# Tuning a nanobody against ribosomal protein L15e

A tryptophan on a helix marks this site on archaeal 50S ribosomal protein L15e. An isoleucine follows it, and the site also takes in a strand and another helix, each carrying a glutamate.

Target: MSSSNKSKKVSLSKDKQRKQTMRQFAFEWRREPAIIRVEKPTRIDRAKRLGYKAKQGFVVVRARTRRSGARKKRPSSGRRQKAMGVTKIKYNRSYQQVAEGRVAKKYPNMEVLNSYYLWADGKYFWTEVILIDPNHSSVMNDPHVNWISKT

Starting nanobody: QLQLVESGGGLVQAGGSLRLSCTASGFSNRMGWFRQGPGKEREFVASISWNGGRAYYADSVKGRFTISRDNAKNTLYLQMNSLKSEDTAVYYCAAGDSIRLRRLFEPEKYIYWGKGTRVTVSS

Predicted starting complex, target first:
Amino acid sequence: MSSSNKSKKVSLSKDKQRKQTMRQFAFEWRREPAIIRVEKPTRIDRAKRLGYKAKQGFVVVRARTRRSGARKKRPSSGRRQKAMGVTKIKYNRSYQQVAEGRVAKKYPNMEVLNSYYLWADGKYFWTEVILIDPNHSSVMNDPHVNWISKT
Amino acid sequence: QLQLVESGGGLVQAGGSLRLSCTASGFSNRMGWFRQGPGKEREFVASISWNGGRAYYADSVKGRFTISRDNAKNTLYLQMNSLKSEDTAVYYCAAGDSIRLRRLFEPEKYIYWGKGTRVTVSS
């Protein structure tokens, strides 16, 4: 008889509920544009620890990155390996870093403050990116962040 | 691998001007200038975004220093006006991959560094 104590159902039930909630959100997120401004952070406590303030001048953007075979498969024959000109593929950037860059390009008047992971499935990786508007009066008047507004 | 080479340092009288240059072997998402005075920690001076659209300055240099870049030459500049004795330091060019604003002041988040160019401001 094996020990039943090492797999407590209470711990798994909390984790299962969290995953079920994210799967329900992901159903909607799959149908949204790949980059969409959201009204509030999905994970408000995480966002606040990363520098978000619930006031004007702070913007949260949800970004969907397609998970791909970005790691190239080895070419199957010799001529193609040399013809490709690819010696090594450097994955210095996570899906999260890719999302930050794409959001920054879509919001050129704002700065990326931070970001956090939301969810991933077989096809997509979701990130929420925290932006700050350096031209907003709420930011210009906040002594903790007003250095962002000076250019 | 990115290489950074600073130039333009030297001896200058207080109130004078210098222009530092940093030639990069390639492009980076975030570039900036740091400095280290005698017996002090390396400190942030200025940073500029990858597209040149936004520059940031330490409070001690605002209004006196101007950061810019020349994309055709992969060169970063720091125009230093109204120099003070407190500006005496070794000035370093730095580059990093992060686009996050919170990381631009942290020298440990910059991957590539030049050897530095010395600026001495005499009174």

Numbering is sequential along each chain and follows no antibody scheme. Every structure and binding outcome here is computed rather than measured. Each mutant is compared with its parent, the best design so far.

## 1. Y56->M

The Y56->M mutant shows a predicted loss in affinity. The parent's tyrosine rests against target I148, while the mutant cannot be placed reliably. A flexible methionine may substitute poorly for a flat, hydroxyl-bearing ring.

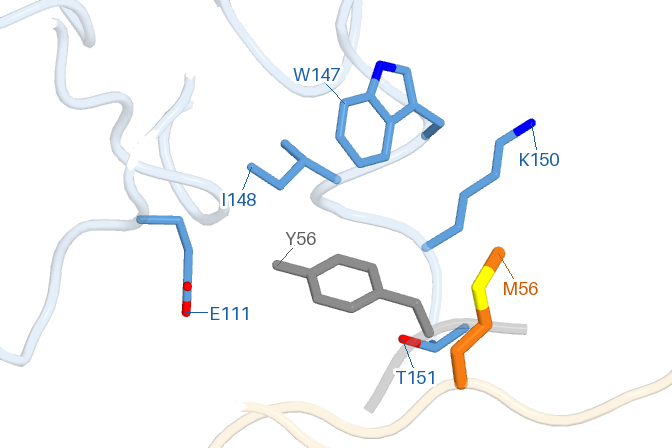
Y56->M near target E111, W147 and I148, with the old side chain gray, the new orange and target residues blue. These views use one predicted model apiece and draw its polar contacts as dashes; the text counts only contacts that most of the models share.

## 2. A55->L and I99->M

Modelled affinity after A55->L and I99->M stands below the parent's. Binder A55 grazes target T151, and binder I99 lies against target E100 and V112. The mutant's binding position is uncertain, and neither replacement can be blamed alone.

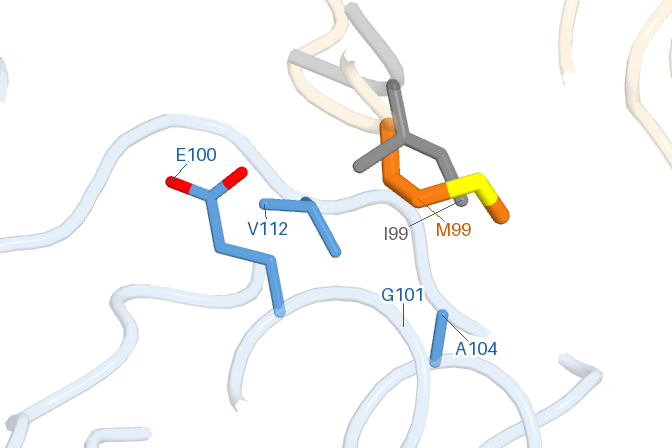
I99->M beside target E100, G101, A104 and V112.

## 3. L101->H

In the prediction, L101->H appears to compromise binding. Leucine nestles against target E111, W147 and I148, and its backbone hydrogen-bonds to that of target V112. No dependable arrangement emerges with histidine, which is probably too polar for this largely greasy patch.

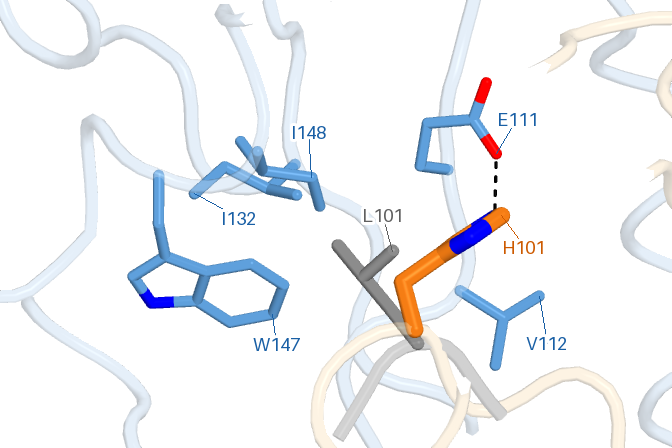
L101->H among target E111, V112, W147 and I148.

## 4. S49->N and I99->P

Together, S49->N and I99->P give a predicted gain in affinity. Asparagine brushes target E111, where serine has no lasting contact. Proline keeps isoleucine's contacts with target E100 and V112 and adds A104.

Binder F27 and D97 now meet target K105 and R93 respectively, and binder R100 hydrogen-bonds to target S115, though binder R102 leaves target L113. Proline may stiffen the loop helpfully, but the credit cannot be divided. Both replacements carry forward.

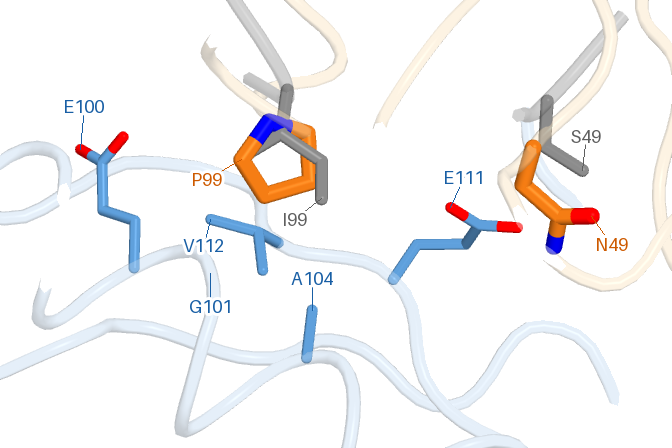
S49->N and I99->P with target E100, A104, E111 and V112.

## 5. F105->V

Expected affinity after F105->V falls far below the parent's. Phenylalanine lies against target W147, and the mutant has no reliable placement. Valine is also hydrophobic, but is probably too short to replace that ring-to-ring contact.

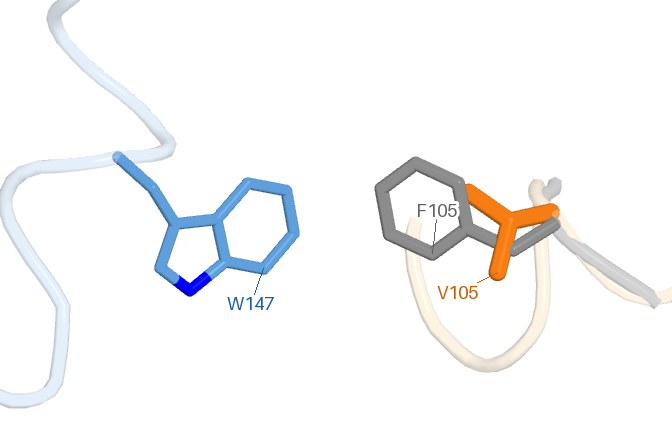
F105->V, laid onto the parent's pose, beside target W147.

## 6. R100->H

R100->H appears to weaken modelled binding. The binder's arginine forms a salt bridge with target E100 and hydrogen bonds with target N114 and S115. Histidine's stiff ring may fit poorly here, but without a trustworthy mutant structure the cause stays open.

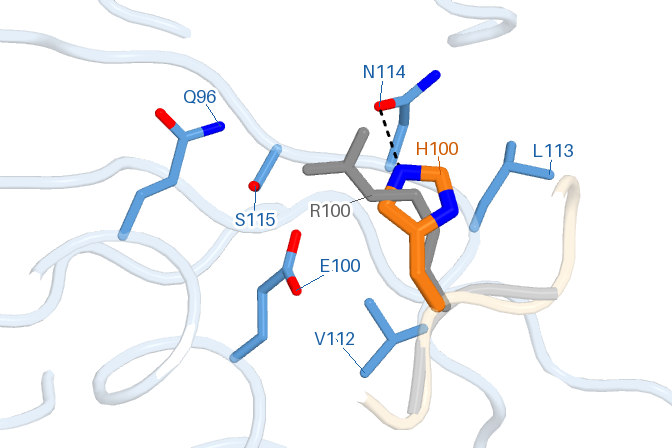
R100->H near target E100, N114 and S115.

## 7. Y56->M and L101->N

Combining Y56->M with L101->N brings a large predicted loss in affinity. Both parent residues touch target E111, W147 and I148, and the tyrosine hydrogen-bonds to E111 and the I148 backbone. The mutant finds no convincing fit. Polar asparagine plausibly compounds the loss of the ring, though its own effect is not isolated.

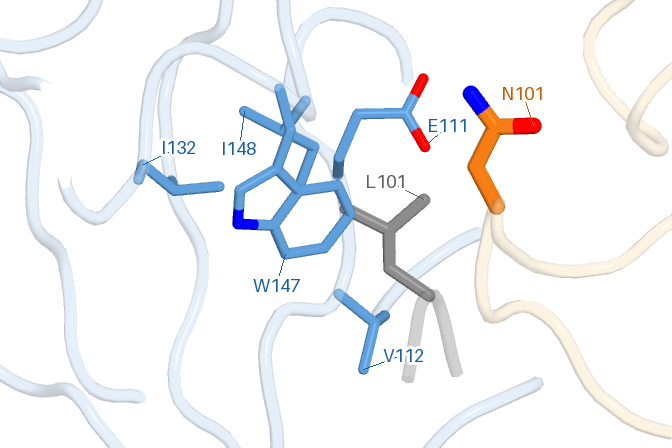
L101->N among target E111, V112, W147 and I148.

## 8. L101->R

With L101->R, computed affinity sits far below the parent's. Leucine occupies the patch at target W147 and I148, whereas the mutant's placement is unresolved. Burying a long, charged side chain there is probably costly, even with target E111 nearby.

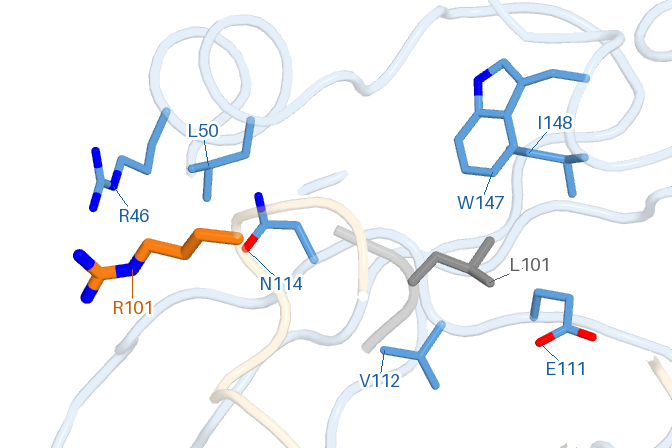
L101->R, overlaid on the parent's pose, near target E111, V112, W147 and I148.

## 9. F105->R

F105->R is predicted to impair binding. Phenylalanine's contact with target W147 disappears, and arginine finds no stable partner. Binder Y56 also loses target W147, and binder D97 loses target R93. The penalty is milder than valine's, but both suggest that the tryptophan prefers an aromatic neighbour.

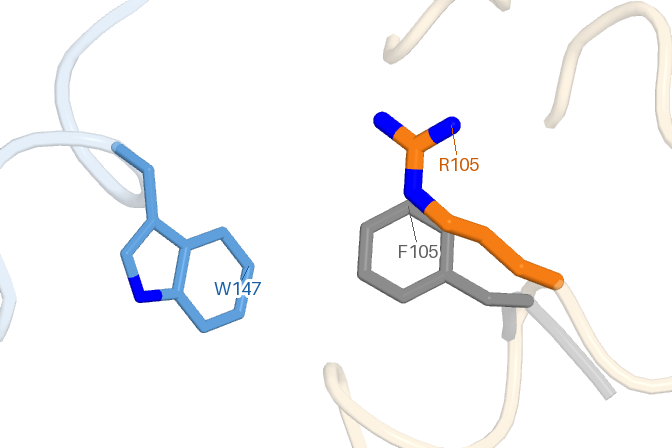
F105->R beside target W147.

## 10. G53->R

The G53->R mutant shows a large predicted gain in affinity. Glycine makes no consistent contact, while arginine reaches a target loop and hydrogen-bonds to N109. Binder N49 gains a hydrogen bond to target E111, and binder W50 settles against target A104 and P108.

These additions apparently outweigh the losses: binder Y56 gives up packing against target E111 and its bond to the I148 backbone, and binder R100 releases target S115. This mutant becomes the parent.

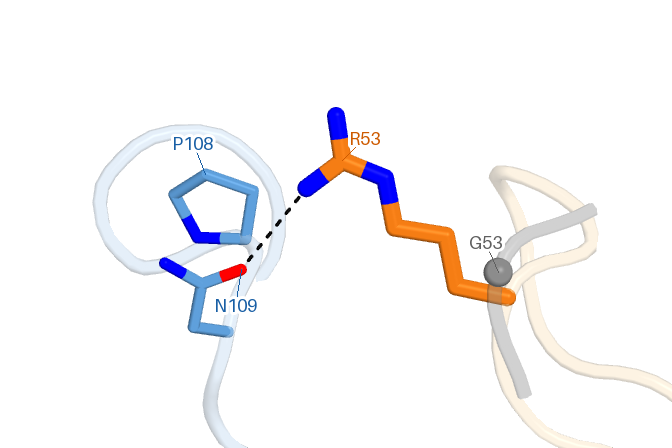
G53->R beside target P108 and N109.

## 11. Y56->H

Predicted affinity after Y56->H stands far below the parent's. Tyrosine hydrogen-bonds to target E111 and leans on W147 and I148, while histidine makes only a hydrogen bond to the I148 backbone. The smaller ring seems unable to serve both the acidic and the hydrophobic partners.

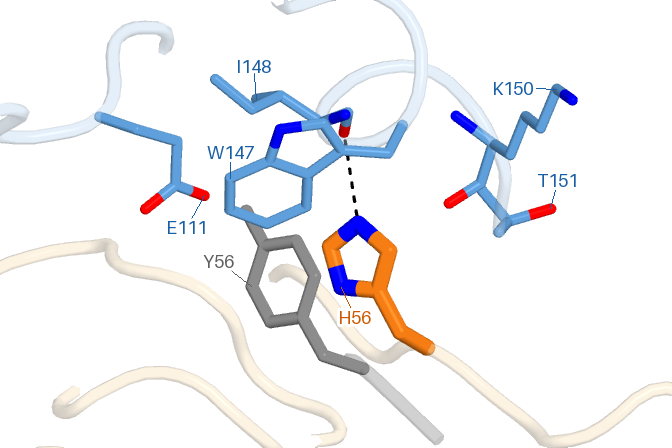
Y56->H near target E111, W147 and I148.

## 12. A55->T

In the model, A55->T appears to compromise binding. Alanine and threonine both merely skim target T151, so that contact explains little. The cost may be indirect: binder F27, N49 and W50 lose interactions with target K105, E111 and P108 respectively, although binder D97 and R100 gain hydrogen bonds to target Q97 and S115.

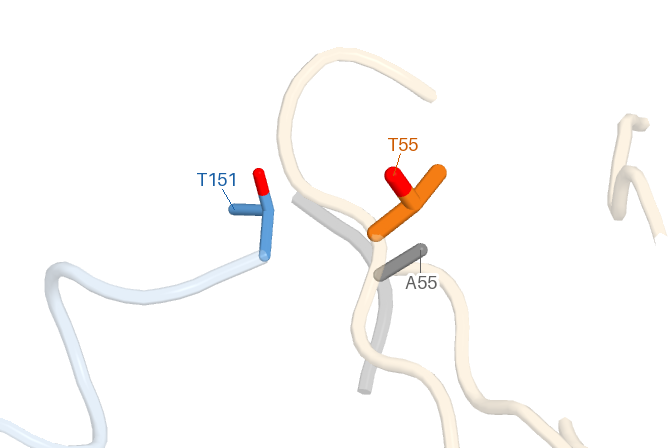
A55->T beside target T151.

## 13. P99->L

P99->L produces a large loss in computed affinity. Proline fits against target E100, G101, A104 and V112, but leucine retains only E100 and V112. Binder F27, S98 and L104 lose interactions with target K105, E100 and W147 respectively, while binder R100 regains target S115. Such scattered losses suggest that proline's constrained backbone helps position the binder.

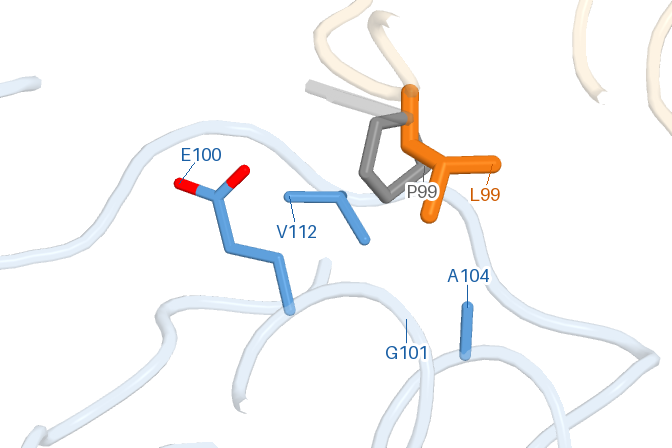
P99->L against target E100, G101, A104 and V112.

## 14. R53->H and P99->R

After R53->H and P99->R, expected affinity lies far below the parent's. The replaced residues supply the hydrogen bond to target N109 and the close fit against the target helix around G101. The mutant complex cannot be modelled with confidence, and either replacement, or both, could be responsible.

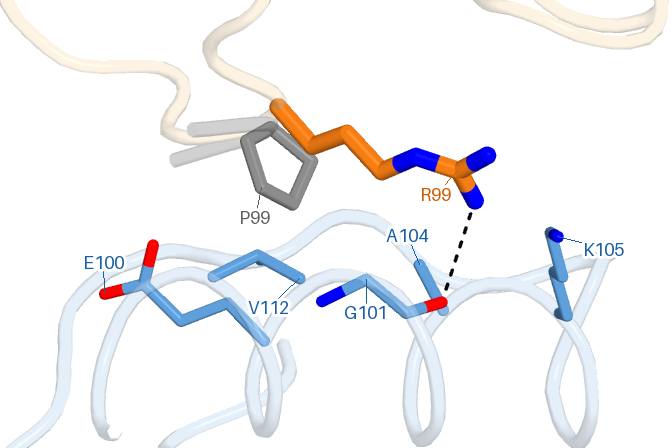
P99->R near target E100, G101, A104, K105 and V112.

## 15. R100->A

R100->A appears to boost predicted binding greatly. Alanine gives up arginine's salt bridge to target E100 and hydrogen bond to N114, and tucks against target V112. Binder R102 takes over the salt bridge, binder L101 adds target L113, and binder N29 hydrogen-bonds to target K105. Unlike bulkier histidine, alanine may let the loop settle against the strand. The replacement is kept.

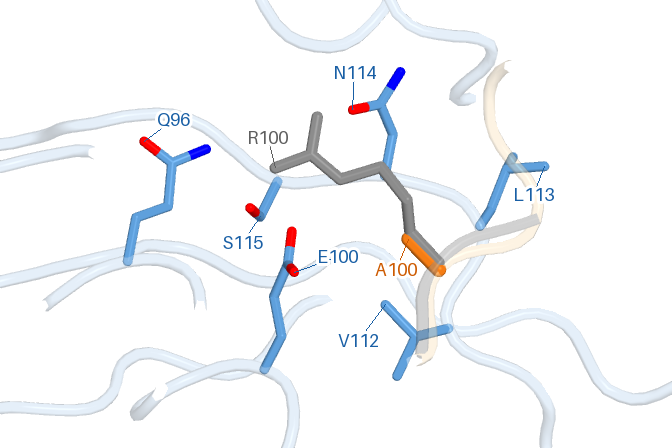
R100->A near target E100, V112, L113 and N114.

## The resulting design

The best design carries S49->N, G53->R, I99->P and R100->A, and is predicted to bind far better than the starting nanobody.

Final sequence: QLQLVESGGGLVQAGGSLRLSCTASGFSNRMGWFRQGPGKEREFVASINWNGRRAYYADSVKGRFTISRDNAKNTLYLQMNSLKSEDTAVYYCAAGDSPALRRLFEPEKYIYWGKGTRVTVSS

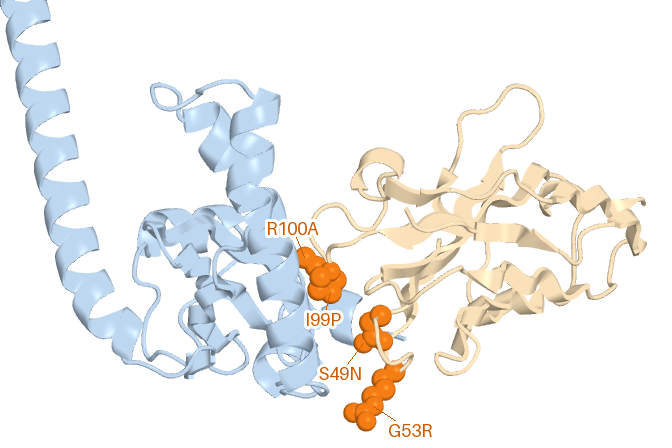
The final complex, with the target pale blue, the binder pale orange and side chains that differ from the start as orange spheres.

## What this target wants

Around target W147 and I148, the predictions favor hydrophobic cover from the binder: tyrosine at 56, leucine at 101 and phenylalanine at 105. Near target A104 and V112, they favor compact residues, proline at binder 99 and alanine at 100, with binder L101 and R102 pairing their backbones with the target strand. Polar partners complete the modelled interface: binder R102 for target E100, binder R53 for target N109, and binder R30 and N49 for target E111.

The predictions discourage polar or charged side chains at binder 101, giving up the original rings at 56 and 105, exchanging proline at 99 for a longer side chain, histidine at 100 and, more tentatively, extra bulk at 55.